Interviewer: What is the target?

Designer: Formamidopyrimidine-DNA glycosylase from Halanaerobiales, a repair enzyme that removes oxidized purines from DNA. The binding outcomes we discuss are predictions from modelled complexes, and the structures too are computed, not measured.

Interviewer: The target sequence is: MPELPEVQTVVDTLKPNIIDKKIEAVEVIEEKLVEKPRLEEFKDLLVGQIITNVKRRGKYIIIELDNSYYLVSHLRMTGRFSYVDDGQEIGDYDYILFKFSDNEELRLGSKRKFTRTYLVDDLADAGSLTDLGPEPLSEEFTLDMFKELIAPRRGRMKPLLLNQKFIAGLGSIYVDESLFISGIHPMRTADTLTEEEITKLHGAIRQVLAEGIEHRGTTKWDYVDASGQAGSYQDELRVYDREEEECFECGTKIQRTKVGGRSAYFCPQCQPLEE

The starting 94-residue minibinder is: DKEIDKELDKAFDLLDEAIDLAKKGKLKEVIEKLADAIEVMLKYYKDDRKRLKKIYEKAKKVMDELEKKIDKKYRKKRDQLRDELEEIFSELLK

The two are predicted to dock like this:
């Protein structure tokens, strides 16, 4: 599943190609990807409009139009935007085509068909978009804010960091990497963290997300950007998917455990659970 | 309405079959049935939250059985589906 760095990379690679483009036609091959409105209205509201901006909120991609509507998409597992300017044949899993000219279009694909897209004039009507926690890479996500967010929490750290209403955009990869850098075991409870650990975790979250974007995200198999290019952050992973491999810091074998039924990868030496 | 009930019933049946397949080590078939159940949850999350929460609980049980038999080849797909299931529940269902 694309996390914040992968989604931001998609936005960054889409934006220069589709800004100021006029949508001349919309073809919907698989209508289940359109959550709202109904298909006829979806097409009617899009055709003739100019794309004015492309933004990210959490794992959502927001395409702004000149009629004050938003085309909001959550890619989810196997979802992909691609920009095409050479008339290349559509792929087997391209399901919505936003045509700019005879050979130029934006494509939304979804092998598993988990992707959902919304065309709305109020962002509150798009999935859980307005319920998301703070943006971890924003200037407003200060250490003091993070301390305030953690203070009332008593749950285990990995499930807490995965909660999109706590902090927007983290998934299993960047949570495990953040916990490693900060020296925090994924089963540590929030009320046991010291101020030093909270300070390190705040910095680690921002560090791994920024590194992920710099490396165009993490590709294990499926994720590519809007130009079809794979990310390279998989080569920088410290713990994620490295069970039985040696920790780069201490040589201890990376372990896998389950936290709330999800896999968590960690170094038992660098991330002790108890004193 | 009646079409929704039919598709929700199908999702329950898929998950019941998946439990038995997981115990037999039929890992690929279990993963596909879990993916099909997740698709139903995404389609109908606004229409019958109560039954979808029950589908979520059964899908968790299937994933627990799958974990007992899973090998390294399918672990990534299992982890991706689990992350999707949990995110759908927390963001869309509750």
């Amino acid at each position: 599943m694309p996390e914040l760095p992968e989604v931001q990379t998609v936005v960054d690679t889409l934006k220069p190609n589709i800004i100021d483009k006029k949508i001349e036609a919309v073809e919907v091959i698989e209508e289940k990807l359109v959550e709202k409105p109904r298909l006829e209205e979806f097409k009617d509201l899009l055709v003739g409009q100019i794309i004015t901006n492309v933004k990210r909120r959490g794992k959502y991609i927001i395409i702004e139009l000149d009629n004050s509507y938003y085309l909001v998409s959550h890619l989810r597992m196997t979802g992909r935007f691609s920009y095409v300017d050479d008339g290349q044949e559509i792929g087997d899993y391209d399901y919505i085509l936003f045509k700019f000219s005879d050979n130029e279009e934006l494509r939304l694909g979804s092998k598993r068909k988990f992707t959902r897209t919304y065309l709305v004039d109020d962002l509150a009507d798009a999935g859980s978009l307005t319920d998301l926690g703070p943006e971890p890479l924003s200037e407003e996500f200060t250490l003091d804010m993070f301390k305030e967010l953690i203070a009332p929490r008593r749950g285990r750290m990995k499930p807490l960091l995965l909660n999109q209403k706590f902090i927007a955009g983290l998934g299993s990869i960047y949570v495990d990497e953040s916990l490693f850098i900060s020296g925090i075991h994924p089963m540590r409870t929030a009320d046991t963290l010291t101020e030093e650990e909270i300070t390190k975790l705040h910095g680690a979250i921002r560090q791994v997300l920024a590194e992920g974007i710099e490396h165009r995200g993490t590709t294990k198999w499926d994720y590519v950007d809007a130009s079809g290019q794979a990310g390279s952050y998989q080569d920088e992973l410290r713990v994620y998917d490295r069970e039985e491999e040696e920790c780069f810091e201490c040589g201890t074998k990376i372990q896998r455990t389950k936290v709330g039924g999800r896999s968590a990868y960690f170094c038992p030496q660098c991330q002790p659970l108890e004193e | 309405d009646k079409e929704i009930d039919k598709e929700l019933d199908k999702a329950f049946d898929l998950l019941d079959e998946a439990i038995d397949l997981a115990k037999k080590g039929k890992l690929k078939e279990v993963i596909e049935k879990l993916a099909d159940a997740i698709e139903v949850m995404l389609k109908y999350y606004k229409d019958d939250r109560k039954r979808l929460k029950k589908i979520y609980e059964k899908a968790k049980k299937v994933m627990d059985e799958l974990e007992k038999k899973i090998d390294k080849k399918y672990r990534k797909k299992r982890d991706q589906l689990r992350d999707e299931l949990e995110e759908i529940f927390s963001e869309l269902l509750k």

Where does it sit?

Designer: On a surface made largely of loops and strands. The target offers basic residues such as K32, K59, R76, R112, R256 and R262, alongside nonpolar M77 and F114. The binder meets them mainly with helices 2 and 4.

Interviewer: The first round, on helix 2, makes E to I at position 39 and K to L at position 46. I claim this beats the starting design, our incumbent. Do you agree?

Designer: I disagree; predicted binding is far worse. Binder E39 forms a salt bridge with target K32, whereas isoleucine rests against target F114. Leucine at 46 removes a like-charge pairing with target K36 but finds no steady partner. Binder E91 also loses its contacts. The broken bridge may matter, though the substitutions can't be separated.

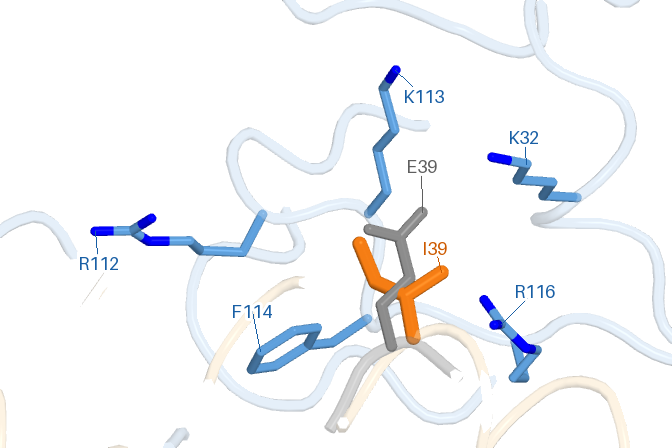
E to I at position 39 near target K32, R112 and F114, with the old side chain gray, the new one orange and target residues blue. In every panel, a dashed line is a polar contact in that particular model; the text follows the consensus of the predictions, so the two can differ.

Interviewer: Could E to Y at position 86, on helix 4, cost the binder some grip?

Designer: Yes, the predicted grip loosens greatly. The glutamate lies against target R262, and with tyrosine the binder has no reliable placement. Perhaps that arginine needs a smaller, acidic neighbour.

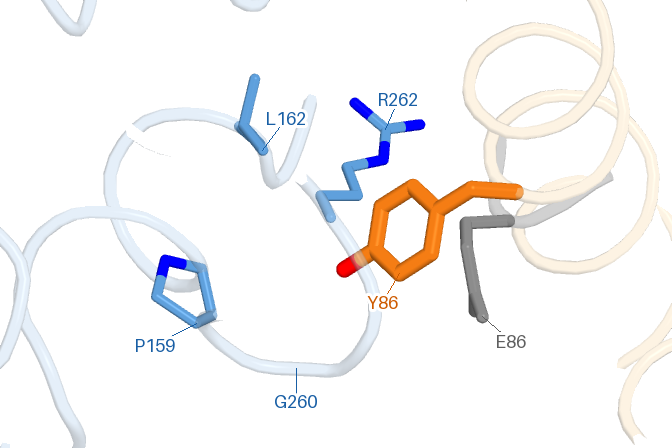
E to Y at position 86, with target P159, L162, G260 and R262.

Interviewer: Is D to V at position 83 with S to T at position 90 better, worse or the same?

Designer: Much worse, as modelled. On helix 4, D83 hydrogen-bonds to target S172 and pairs with target R262, which valine's side chain cannot do. The binder shifts, leaving valine grazing target W221 and Y240. Position 90 goes from brushing target K165 to hydrogen-bonding with R262. I suspect the lost aspartate, but it isn't changed alone.

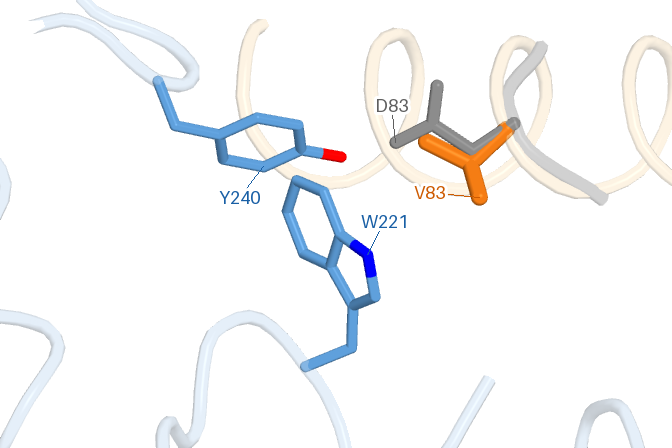
D to V at position 83, with target W221 and Y240 and the old binder overlaid on the new pose.

Interviewer: How would you sort E to D at position 84: stronger, weaker or unchanged?

Designer: A far weaker binder, by prediction. From helix 4, E84 lies against target M1, R76 and F114, forms a salt bridge with R76 and hydrogen-bonds to the backbone of target M77. Aspartate keeps the charge but is a carbon shorter. It touches M77 and pairs with target R112 in a different pose, suggesting that reach matters here.

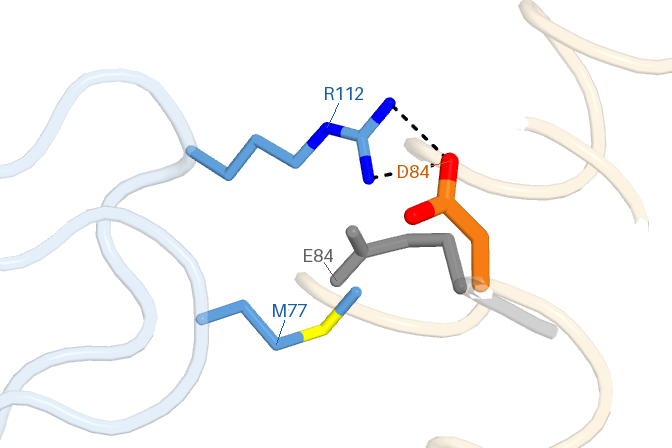
E to D at position 84, with target M77 and R112 and the old binder overlaid on the new pose.

Interviewer: Is E to F at position 84 a gain or a loss?

Designer: Seemingly a large loss in predicted binding. The ring fits against target R76, M77 and F114, but the salt bridge and backbone hydrogen bond disappear. Nonpolar contact apparently cannot replace them.

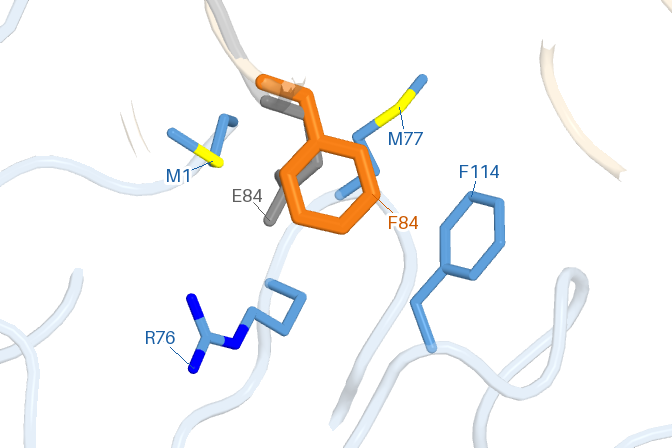
E to F at position 84, with target M1, R76, M77 and F114.

Interviewer: Next come E to L at position 86 and E to D at position 91, both on helix 4. Suppose I say they improve on the incumbent.

Designer: I disagree; the prediction is far worse. Leucine removes the acid beside target R262, and aspartate shortens a side chain that hydrogen-bonds to target S128 and touches target Q164. No trustworthy pose emerges, and either substitution could be responsible.

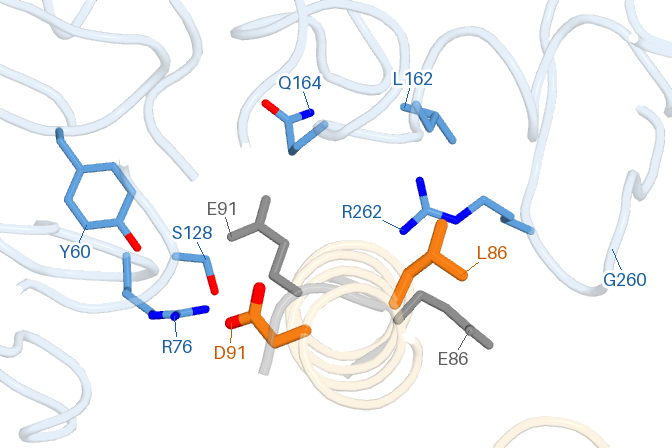
E to D at position 91 and E to L at position 86, with target residues including S128, Q164 and R262.

Interviewer: Could E to K at position 86 loosen the hold?

Designer: Yes, sharply, in the prediction. Lysine puts a positive charge where glutamate meets target R262, so repulsion is plausible, although the placement is too uncertain to show it. With tyrosine and leucine in mind, the common thread seems to be the missing acid.

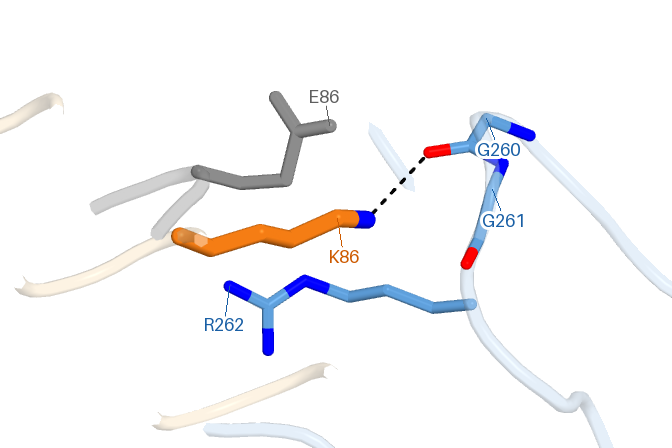
E to K at position 86, with target G260, G261 and R262.

Interviewer: How does E to L at position 87 with S to D at position 90 compare?

Designer: It is predicted to be far worse, with no dependable pose. On helix 4, E87 forms salt bridges with target K59 and R76, while S90 only skims target K165. Leucine cannot pair with those charges, and the new acid at 90 evidently doesn't compensate. Their separate effects are unknown.

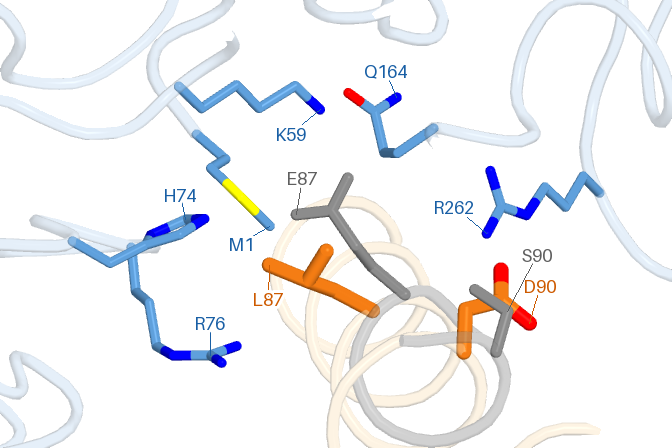
E to L at position 87 and S to D at position 90, with target residues including K59, R76 and Q164.

Interviewer: Take E to W at both positions 84 and 87. Stronger, weaker or no change?

Designer: Much weaker, as computed. Both glutamates pair with target R76. The tryptophans instead lie against target M77 in a changed pose, with 84 also meeting target T78 and R112, and 87 meeting target F114. Bulky neutral rings seem ill suited to this charged patch.

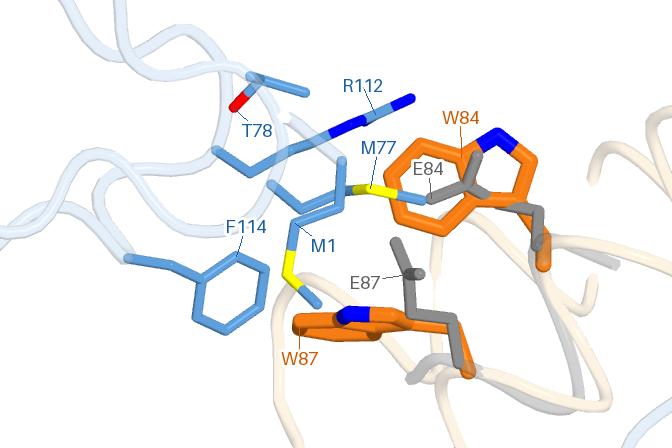
E to W at positions 84 and 87, with target M1, M77, T78, R112 and F114 and the old binder overlaid on the new pose.

Interviewer: What about D to E at position 64, on helix 3: gain or loss?

Designer: A predicted loss, though less severe than the earlier ones. Neither side chain holds a steady contact with the target, so the contacts don't explain it.

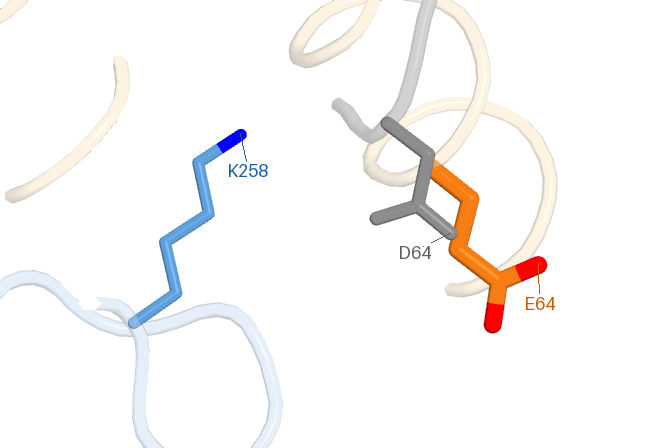
D to E at position 64, with target K258.

Interviewer: My claim is that E to H at position 91 gives a better binder. Agreed?

Designer: No, it is expected to bind far worse. Histidine still touches target S128 and Q164, but its hydrogen bond to S128 now involves backbone. The negative charge is also gone, which may be costly on such a basic surface.

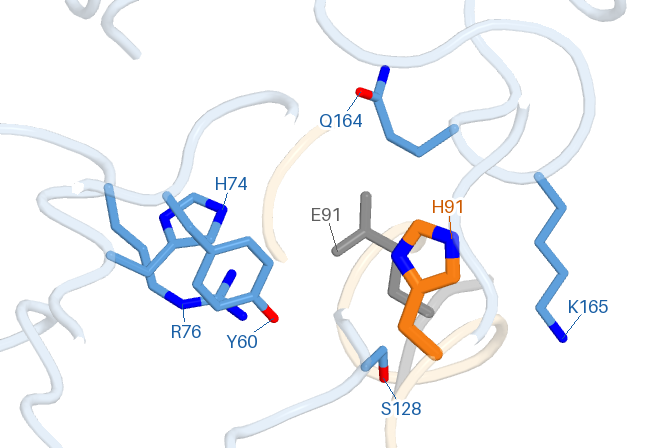
E to H at position 91, with target residues including R76, S128 and Q164.

Interviewer: Could D to S at position 79, on helix 4, with E to Y at position 84 cost some grip?

Designer: Yes, a great deal of the predicted grip. The pair replaces D79, which hydrogen-bonds to target S263, and E84, the partner of target R76. The resulting pose is uncertain. That fits the other replacements at 84, so it says little about serine at 79.

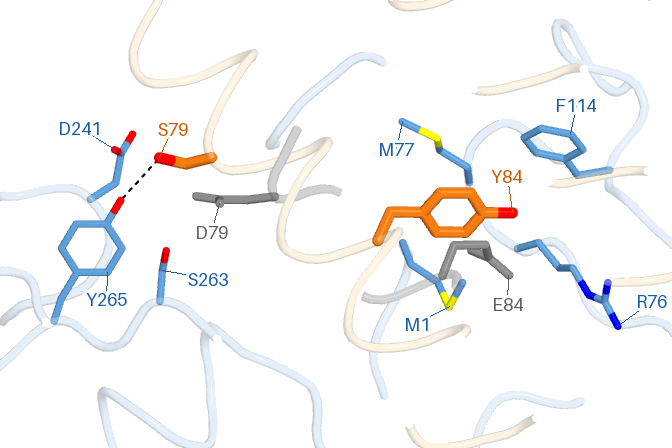
E to Y at position 84 and D to S at position 79, with target residues including R76, M77 and S263.

Interviewer: Is R to F at position 78, also on helix 4, better, worse or the same?

Designer: Better in the prediction, and it becomes the incumbent. Neither residue contacts the target steadily, but binder D79 gains salt bridges with target R256 and K258, and binder D36 gains one with target R112. The effect looks indirect: removing a positive charge may free the neighbouring aspartate to pair with the target.

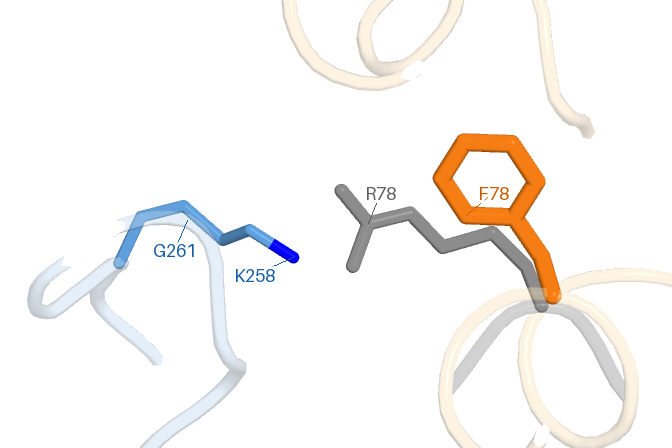
R to F at position 78, with target K258 and G261.

Interviewer: With F78 in place, sort L to F at position 42, on helix 2, plus E to H at position 91.

Designer: A much weaker predicted binder than the incumbent. Phenylalanine keeps leucine's contacts with target R76 and F114 and adds target R116. Histidine, however, loses target Q164 and hardly reaches target S128, while binder D79 loses its new bridges. Histidine at 91 already fares badly alone, so phenylalanine need not be at fault.

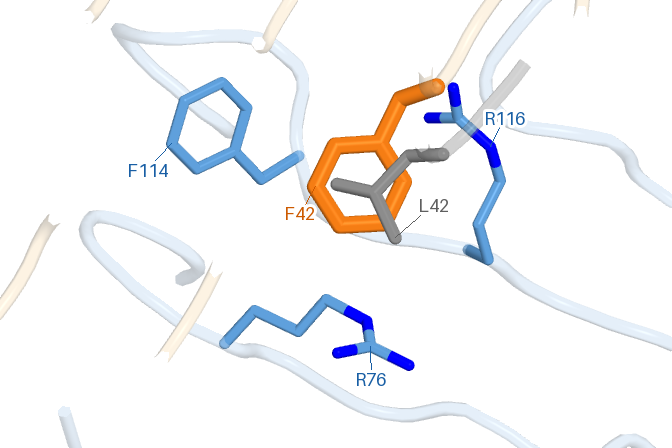
L to F at position 42, with target R76, F114 and R116.

Interviewer: Is E to D at position 86 with E to A at position 87 a gain or a loss?

Designer: Seemingly a loss, a plain one in the prediction. Aspartate stays against target R262 and forms a salt bridge there, consistent with an acid suiting 86. Alanine gives up the bridges to target K59 and R76, and binder D79 loses target R256. I suspect the alanine, though it isn't isolated.

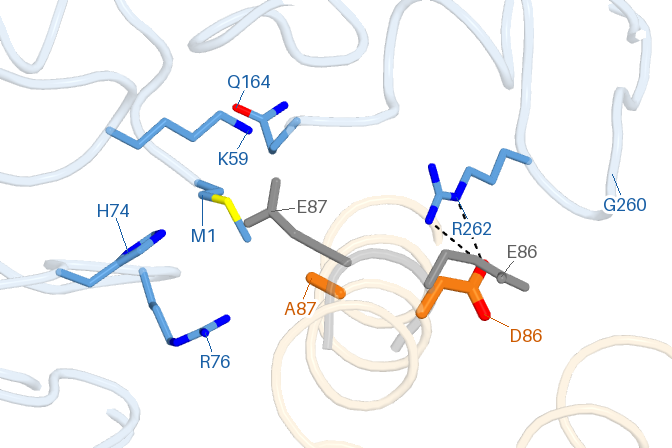
E to A at position 87 and E to D at position 86, with target residues including K59, R76 and R262.

Interviewer: Consider K to D at position 43, on helix 2, with S to E at position 90. I claim this beats the incumbent. Agree?

Designer: I agree; it is predicted to bind better, and both substitutions are kept. Lysine at 43 only brushes target R116, whereas aspartate forms salt bridges with target K32 and R116. Position 90 trades a backbone hydrogen bond to target K165 for light contact with it and target N163. The charge reversal at 43 is the likelier contributor, but the pair shares the credit.

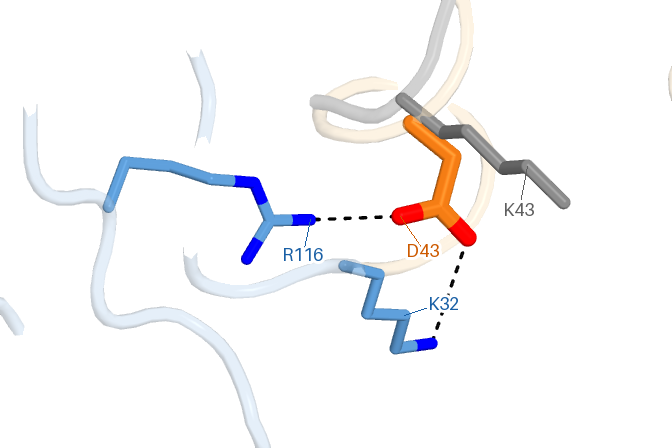
K to D at position 43, with target K32 and R116.

Interviewer: Which design comes out best overall?

Designer: The one carrying D43, F78 and E90. It is predicted to bind far better than the start, with a confidently modelled interface. Its sequence is: DKEIDKELDKAFDLLDEAIDLAKKGKLKEVIEKLADAIEVMLDYYKDDRKRLKKIYEKAKKVMDELEKKIDKKYRKKFDQLRDELEEIFEELLK

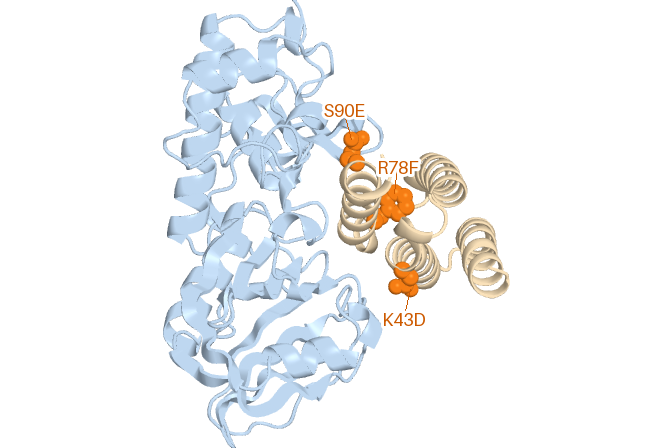
The final complex, with the target pale blue, the binder pale orange and side chains that differ from the start as orange spheres.

Interviewer: What does this target want from a binder?

Designer: The predictions favor well-placed acids, above all on helix 4. Binder position 84 wants glutamate, long enough to reach both target R76 and the backbone of target M77. Position 86 seems to need an acid beside target R262, and 91 favors glutamate near target S128. With less direct evidence, they favor binder D79 by target R256 and K258, D83 by target S172 and R262, E87 by target K59, and E39 and D43 by target K32. Nonpolar binder I38, L42 and L81 cover target F114, and phenylalanine is preferred to arginine at 78.

They argue against shortening E84, putting a positive charge at 86, or trading the interface acids for hydrophobic or aromatic side chains, even ones that find new contacts.